Stepwise substitutions in a nanobody against a DUF6852 domain-containing protein

The target is a DUF6852 domain-containing protein from Saprospiraceae.

Target sequence: MIQLDQIVAVNSKDTLYKAVASKSNGLILEDLSTGINGFFSGRLYQISPLDSMGLYILGGTMPLKEVYEIFISKEAEIPIPIETATEEEMKLFFQTIIPDYDPYKVKHRDMKKCLRWYHQLKQFSLIKKEENVSE

Starting nanobody, numbered sequentially along the chain: DVQLVESGGGLVQAGGSLGLSCAASGTTIKGRTLGWYRQAPGKQREMVATSFSASLAIYADSAKGRFTISRDNAKNTVYLQMNSLKPEDTAVYYCNYIDNFLGDDRLDYWGQGTQVTVSS

Backbone model:
């Protein structure tokens, strides 16, 4: 189970944020690693919900949520690399776990970011395999 | 290709209300960032409201408290409900769709616009 509906990325920032409140022209975001709130202007920052992100595949894009569902389903069989893995390790991993990924459009830095976010989301319990929503 | 078609514009008296619609085709709006912008004659296009998700939106100062952005994923449509309209709200209103990919590859799509005129 993956809960991304309040999780955002901010361009030029390595960490993920949780949207806390809307203000005029921007958002109050909580840094997930520090718990510190800050104001981020929509005019000064490119704020992107992870629900709006995708990975290039041959013939289109795959929503990031779907990418991470695949990671969860395969993690017991295929270890998910950390972002400091080599470029060759990352390419092999993506070739194996998402065979349709577009190797011409997906850059090494995109793989690193995808992996970094996955591990951060797990660290903060925003990615779960359990039946938390089956009530 | 993504296409956005705005509708619902028109003439309304000050203090009135108007609902705008933006129907998207060629993509799904679920999980995407959509927004409403406006451009008055002789002025720059400005953000009015941006919906990042079903539960997360921001508004310009001029719109906050009066305008509401919403979406219907089943109808692939985004809305702007405008209440307590003022003559200053007179502008062409444009729907905006942002197609984000992993990384910084952002593509913006725009509709043709719908005219809103608020008479005093």
């Amino acid at each position: 189970m993956i809960q991304l509906d309040q999780i955002v990325a901010v361009n030029s920032k390595d960490t993920l944020y949780k949207a806390v409140a809307s203000k005029s022209n921007g958002l109050i975001l909580e840094d997930l690693s520090t718990g510190i709130n800050g104001f981020f202007s929509g005019r000064l920052y490119q704020i992107s919900p992870l629900d709006s992100m995708g990975l290039y595949i041959l013939g289109g894009t795959m929503p990031l949520k779907e990418v991470y569902e695949i990671f969860i389903s395969k993690e017991a069989e295929i270890p998910i690399p950390i972002e400091t893995a080599t470029e060759e390790e990352m390419k092999l991993f993506f070739q194996t776990i998402i065979p349709d990924y577009d190797p011409y459009k997906v850059k090494h830095r995109d793989m690193k970011k995808c992996l970094r976010w996955y591990h951060q989301l797990k660290q903060f319990s925003l990615i779960k395999k359990e039946e938390n929503v089956s009530e | 290709d993504v296409q956005l078609v705005e509708s619902g514009g028109g003439l309304v008296q000050a203090g009135g209300s108007l609902g705008l619609s933006c129907a998207a085709s060629g993509t799904t709006i679920k999980g995407r960032t959509l927004g409403w912008y406006r451009q008055a004659p002789g002025k720059q296009r400005e953000m009015v409201a941006t919906s990042f998700s079903a539960s997360l939106a921001i508004y310009a100062d001029s719109a906050k408290g009066r305008f509401t952005i919403s979406r219907d994923n089943a109808k692939n449509t985004v809305y702007l409900q405008m209440n307590s309209l003022k003559p200053e709200d007179t502008a062409v209103y444009y729907c905006n769709y942002i197609d984000n990919f992993l990384g910084d590859d952002r593509l913006d799509y725009w509709g043709q616009g719908t005219q809103v005129t608020v008479s005093s």

All structures here are models, and every effect on binding is predicted from them rather than measured.

Step 1. The first substitution is L to P at binder position 56, in CDR2. The starting design, which is the initial baseline, has no reliable placement on the target, so its leucine has no assignable contacts. The variant is predicted to bind more weakly and is dropped. It cannot be placed either, leaving the difference unexplained.

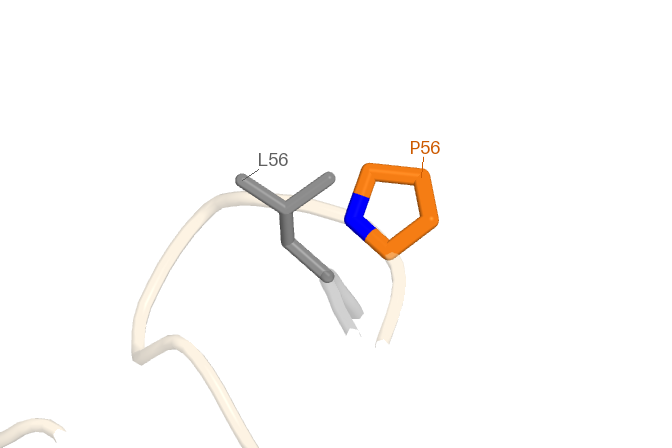
L to P at position 56, with the old binder overlaid on the new pose; close-ups show the old side chain gray, the new orange and target residues blue, though none is near enough here. These views use one predicted model apiece and draw its polar contacts as dashes; the discussion ignores those that don't recur across predictions.

Step 2. G to D at position 31 (CDR1) is combined with F to K at position 52 (CDR2), neither of which has known partners in the baseline. The pair is predicted to bind more weakly and is not kept. With the complex still undefined, neither substitution can be singled out.

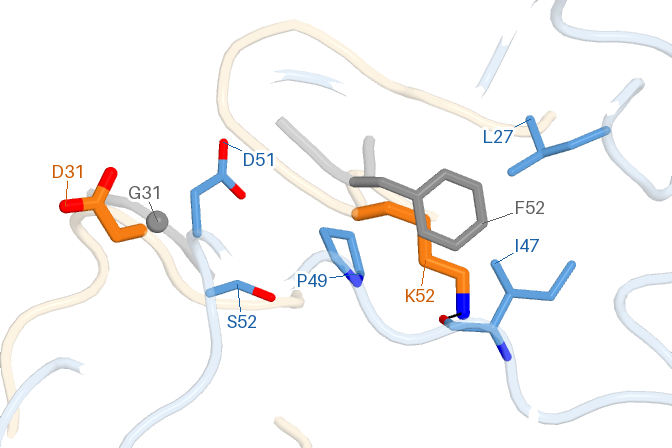
F to K at position 52 and G to D at position 31, with target L27, I47, P49, D51 and S52.

Step 3. F to Y at position 52 accompanies F to L at position 101 (CDR3), replacing two phenylalanines with no assignable contacts. This design is predicted to bind far more tightly and becomes the baseline. A defined interface emerges, with binder Y52 against target L27, I47 and P49, and binder L101 against target G54, Y56 and T61. Covering two largely nonpolar patches plausibly anchors both loops, but the contributions cannot be separated.

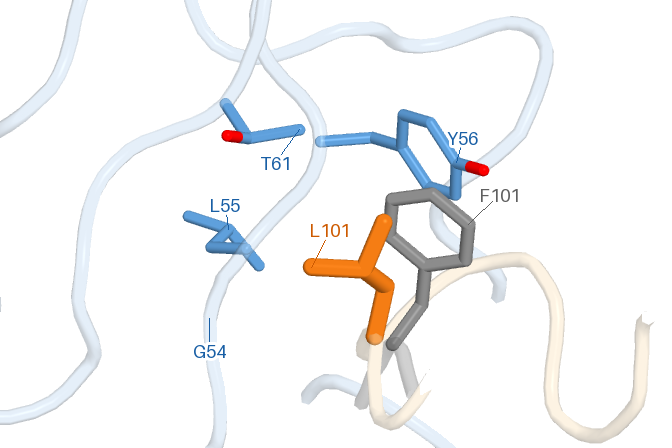
F to L at position 101, with target G54, L55, Y56 and T61.

Step 4. I to H at position 98 replaces a CDR3 residue that only grazes target Q46. Predicted binding is essentially unchanged, and the baseline stands. The histidine rests against Q46 and hydrogen-bonds to it, a bond that may do little more than replace those made with water.

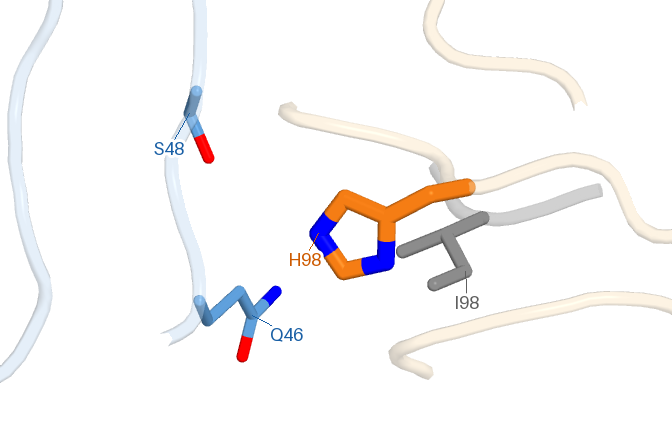
I to H at position 98, with target Q46 and S48.

Step 5. Y to Q at position 52 is paired with L to V at position 102 (CDR3). The tyrosine covers target L27, I47 and P49, while the leucine lies against target L55, C114 and W117 and makes backbone hydrogen bonds with target G54 and Y56. The variant is predicted to bind far more weakly and is discarded. It has no dependable binding mode. Both substitutions remove nonpolar surface, so either or both could be responsible.

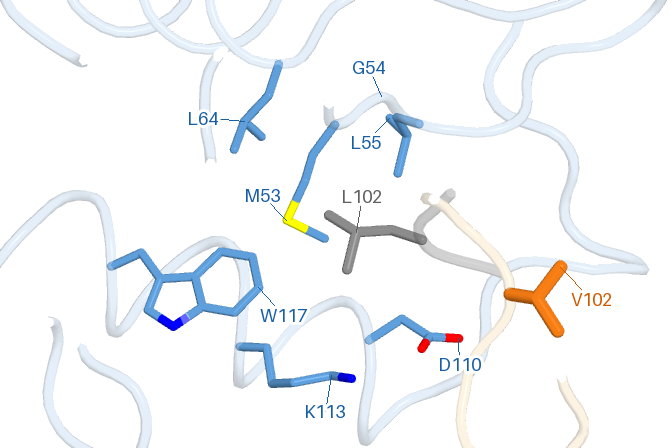
L to V at position 102, overlaid on the baseline pose, with target residues including G54, L55, L64 and W117.

Step 6. Y to T at position 52 alone removes the ring lying over target L27, I47 and P49. The nanobody is predicted to bind much more weakly, so tyrosine stays. This single substitution is enough to lose the defined pose, probably because a short, branched side chain cannot span the hydrophobic patch.

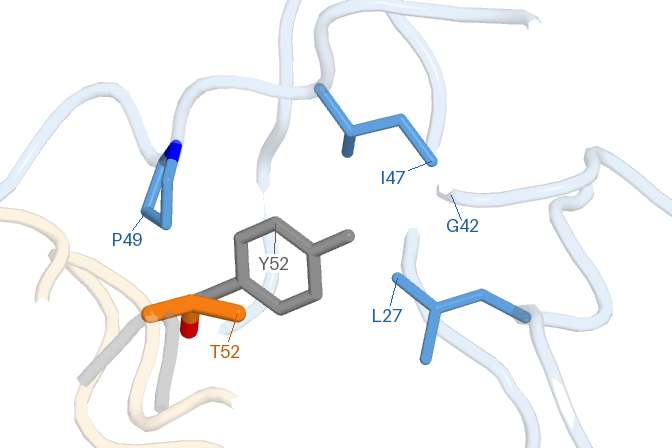
Y to T at position 52, overlaid on the baseline pose, with target L27, G42, I47 and P49.

Step 7. T to Y at position 33 (CDR1) comes with G to L at position 103 (CDR3). The threonine brushes target I47 and P49, and the glycine backbone hydrogen-bonds to target D110. Predicted to bind far more weakly, the variant is set aside. It has no reliable placement. A bulky ring at 33 might crowd the patch already occupied by binder Y52, although this step does not separate the substitutions.

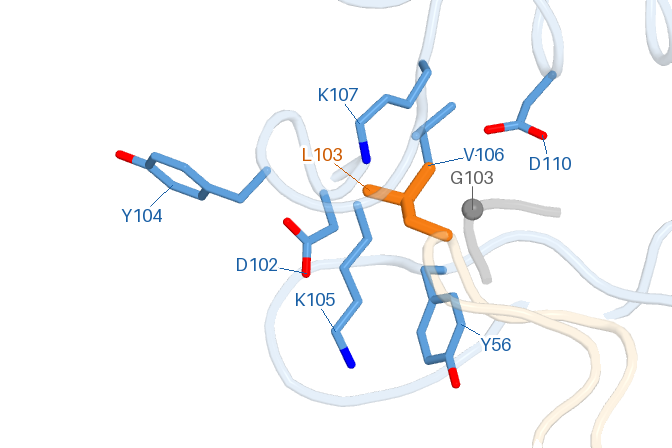
G to L at position 103, overlaid on the baseline pose, with target residues including Y56, K105, V106 and D110.

Step 8. The substitutions are Y to A at position 52, which contacts target L27, I47 and P49, and R to K at position 106 (CDR3), which just reaches target Q46. This combination is predicted to bind much more weakly and is not retained. Its pose is uncertain. Given step 6, losing the ring is a likelier cause than the conservative exchange at 106.

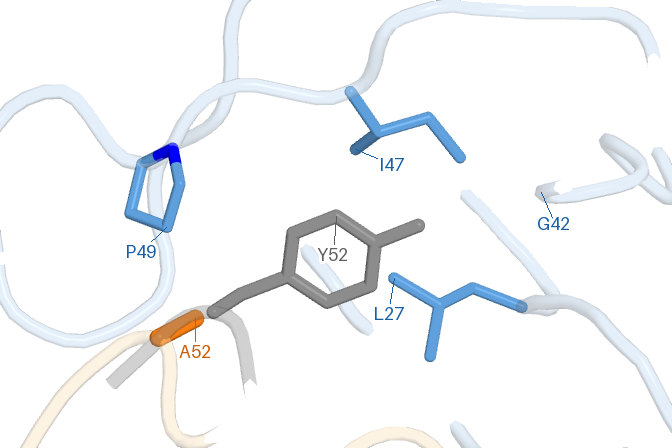
Y to A at position 52, with target L27, G42, I47 and P49.

Step 9. Y to L at position 59 (CDR2) joins G to S at position 103. The old residues hydrogen-bond through their backbones to target N25 and D110, respectively. The variant is predicted to bind about as tightly as the baseline, which is kept. The leucine preserves the N25 bond, whereas the serine only skims target Y56 and D110. New contacts from binder N100 to target S48 and from binder L102 to target K113 may offset the lost D110 bond.

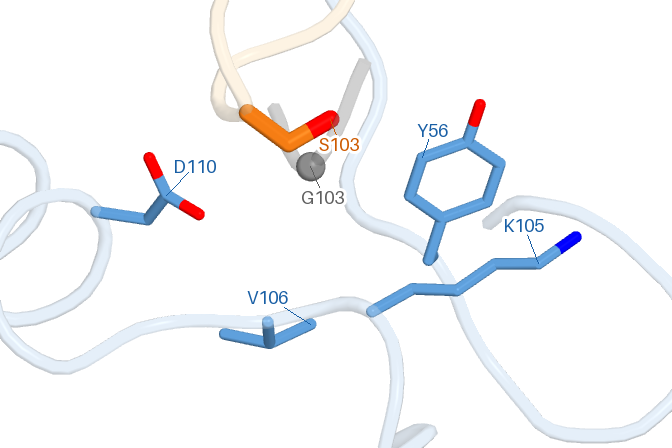
G to S at position 103, with target Y56, K105, V106 and D110.

Step 10. Y to I at position 59 changes the residue whose backbone pairs with that of target N25. No appreciable change in binding is predicted, and tyrosine remains. The backbone bond survives, presumably because it does not depend on the side chain. Binder D61, N100 and L102 gain contacts with target N25, S48 and D110, respectively, without evident benefit.

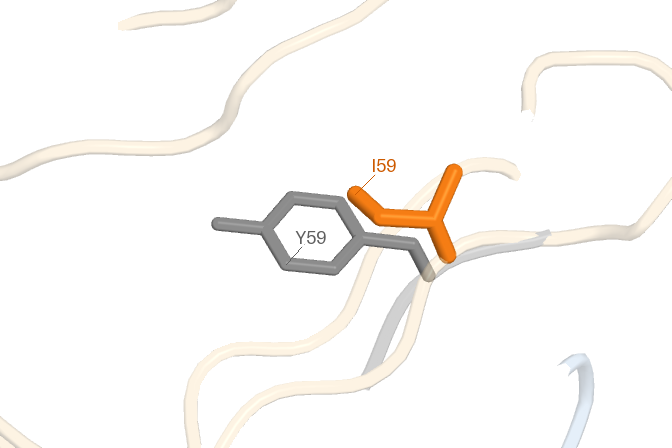
Y to I at position 59, with no target residue near enough to draw.

Step 11. Y to F at position 59 removes the hydroxyl from the same backbone partner of target N25. Predicted affinity stays about level, and the baseline is unchanged. Phenylalanine keeps the bond, as leucine and isoleucine do, suggesting that this position contributes through its main chain.

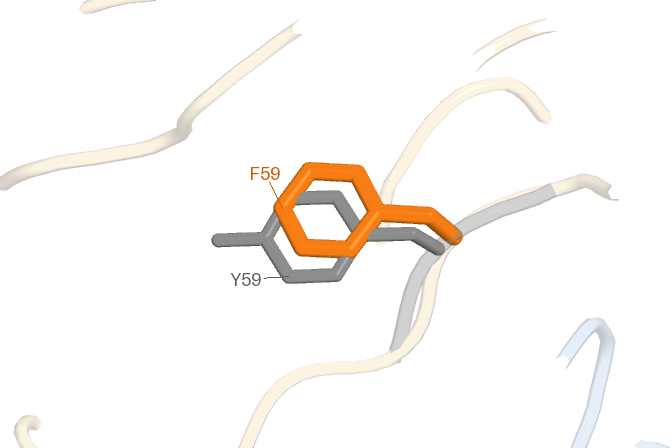
Y to F at position 59, with no target residue within drawing range.

Step 12. G to D at position 31, in marginal contact with target S52, is combined with Y to D at position 52, over target L27, I47 and P49. The resulting nanobody is predicted to bind far more weakly and is dropped. No trustworthy pose remains. A carboxylate is likely a poor match for the nonpolar patch, and nearby target D51 could repel the added charge, but neither effect is isolated.

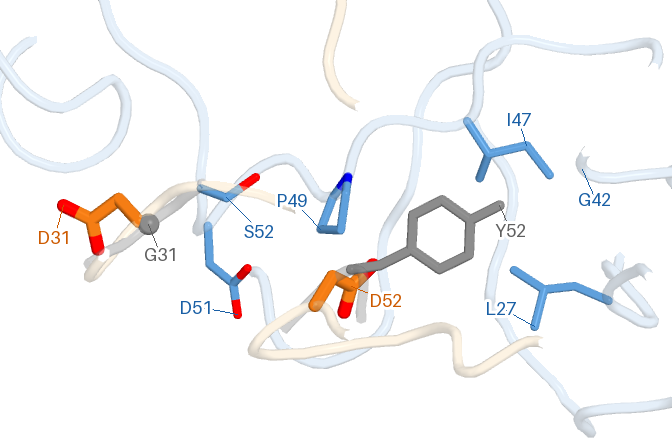
Y to D at position 52 and G to D at position 31, overlaid on the baseline pose, with target L27, G42, I47, P49, D51 and S52.

Step 13. D to V at position 99 and D to M at position 104 replace two CDR3 aspartates, the first hydrogen-bonded to target Y56 and the second resting against it. The variant is predicted to bind more weakly, so both aspartates stay. The valine barely reaches target S52, and the methionine finds no stable partner. Binder Y59 loses its bond to target N25, while binder L56 gains contact with target A21 and binder N100 with target S48 and S52. These gains apparently fail to compensate for the losses at Y56 and N25 on the target.

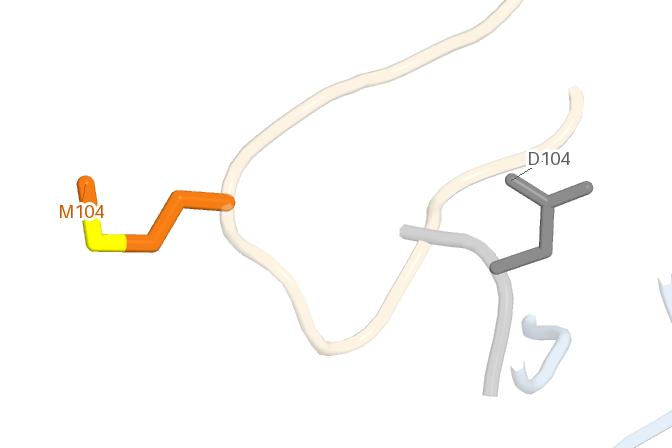
D to M at position 104, with the old binder overlaid on the new pose and no target residue near enough to draw.

Step 14. S to N at position 55 alters a CDR2 residue that lightly touches target Q6. Binding is predicted to be much the same, and the substitution is not adopted. The asparagine makes no persistent contact, and binder N100 loses contact with target M53. Position 55 appears peripheral to the interface.

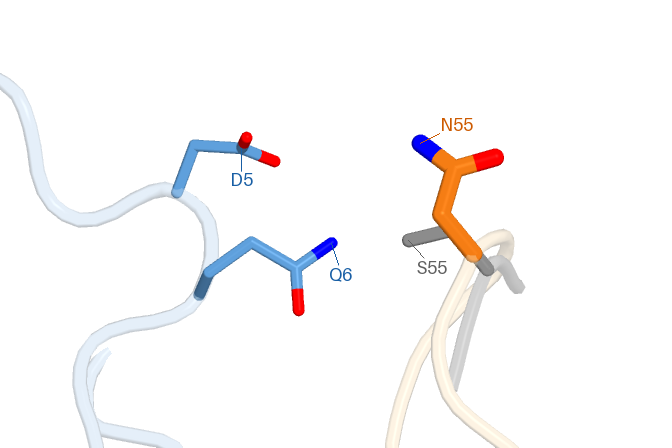
S to N at position 55, with target D5 and Q6.

Step 15. I to L at position 98 reshapes the side chain that grazes target Q46. With predicted binding about equal, the baseline stands. The leucine and binder R106 both settle against Q46, and binder D105 forms a salt bridge with target R109. As with histidine, closer contact from position 98 seems to add little.

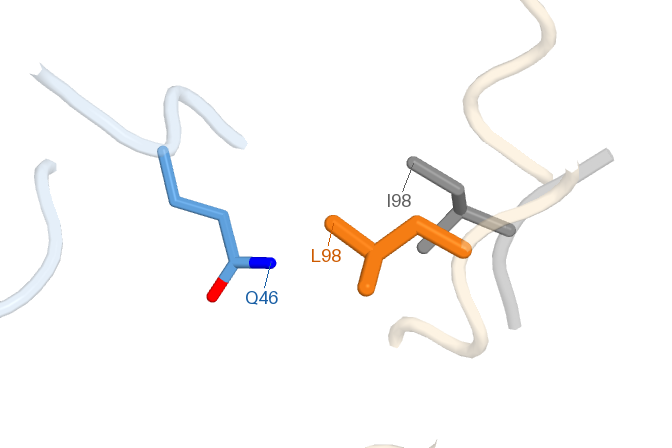
I to L at position 98, with target Q46.

Step 16. N to F at position 100 replaces a CDR3 residue that hydrogen-bonds to target S48 and S52, touches target M53 and pairs with the backbone of target G54. The design is predicted to bind far more tightly and is the new baseline. The ring lies against target Q46, S48, P49, S52 and M53, while its backbone bonds to both S52 and G54. Binder T33, L56 and L101 gain contacts with target S52, A21 and L55, respectively, and binder Y59 and D61 lose bonds to target N25 and S24. Broader burial and added backbone pairing probably outweigh the polar contacts given up.

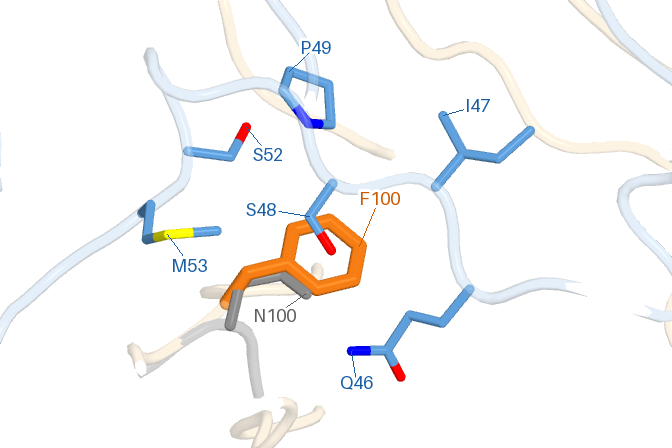
N to F at position 100, with target Q46, I47, S48, P49, S52 and M53.

Step 17. G to Y at position 103 adds a large side chain where the backbone bonds to target D110. The variant is predicted to bind about equally well, and glycine is kept. The tyrosine leans on target R109 and K113, and binder R32 and L102 gain contacts with target S52 and K113. Losses may balance these gains: the D110 bond goes, as do contacts from binder G31 to target S52 and from binder L101 to target L55 and T61. This tolerance of bulk points to position 33 as the likelier problem in step 7.

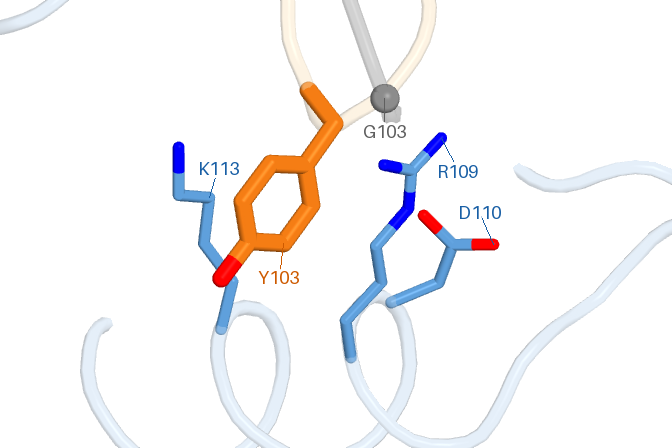
G to Y at position 103, with target R109, D110 and K113.

Step 18. T to V at position 33 exchanges a hydroxyl for a methyl group in a residue whose backbone bonds to target S52. The nanobody is predicted to bind more tightly, and valine is carried forward. It sits against target P49, while binder R32 now contacts target S52 and the backbone bonds to that serine from positions 31 and 33 disappear. A nonpolar side chain of nearly the same size plausibly suits the proline ring without crowding it.

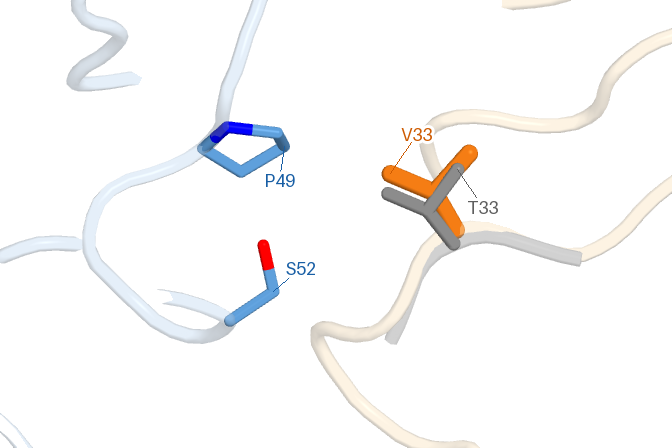
T to V at position 33, with target P49 and S52.

The best design overall is that of step 18, which combines T to V at position 33, F to Y at position 52, N to F at position 100 and F to L at position 101. It has a confidently modeled interface and is predicted to bind far more tightly than the starting nanobody.

Final sequence: DVQLVESGGGLVQAGGSLGLSCAASGTTIKGRVLGWYRQAPGKQREMVATSYSASLAIYADSAKGRFTISRDNAKNTVYLQMNSLKPEDTAVYYCNYIDFLLGDDRLDYWGQGTQVTVSS

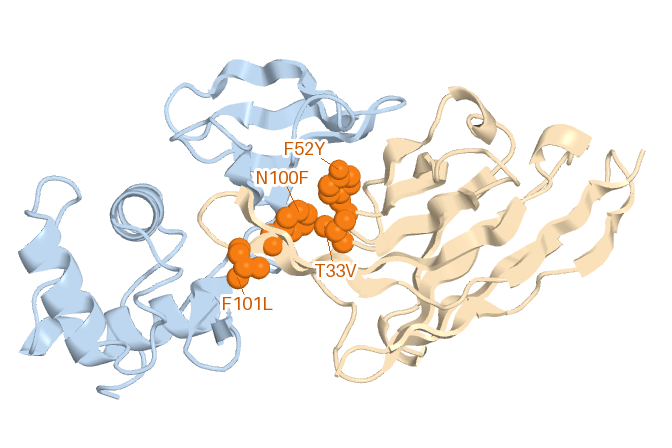
The whole final complex, with the target pale blue, the binder pale orange and the side chains that differ from the start as orange spheres.

Against this target, the predictions favor nonpolar packing supported by backbone hydrogen bonds. The target's L27, I47 and P49 patch is best served by tyrosine at binder position 52, with a compact valine at 33 beside P49. In CDR3, the models favor an aromatic ring at 100 and leucines at 101 and 102, with the loop's backbone paired to target S52 and G54, although neither leucine is tested alone. Binder residues 56 to 59 extend the interface along target A19 to L27, and binder D104 and D105 add polar contacts with target K113 and Y56.

The predictions argue against small or nonaromatic polar residues at binder position 52 and against making 99 and 104 hydrophobic together. Less certainly, since the evidence comes from paired substitutions, they disfavor charge at 52, a large ring at 33 and a shorter side chain at 102. The substitutions tried at 55, 59 and 98, and serine or tyrosine at 103, leave predicted binding about the same, even where they add contacts.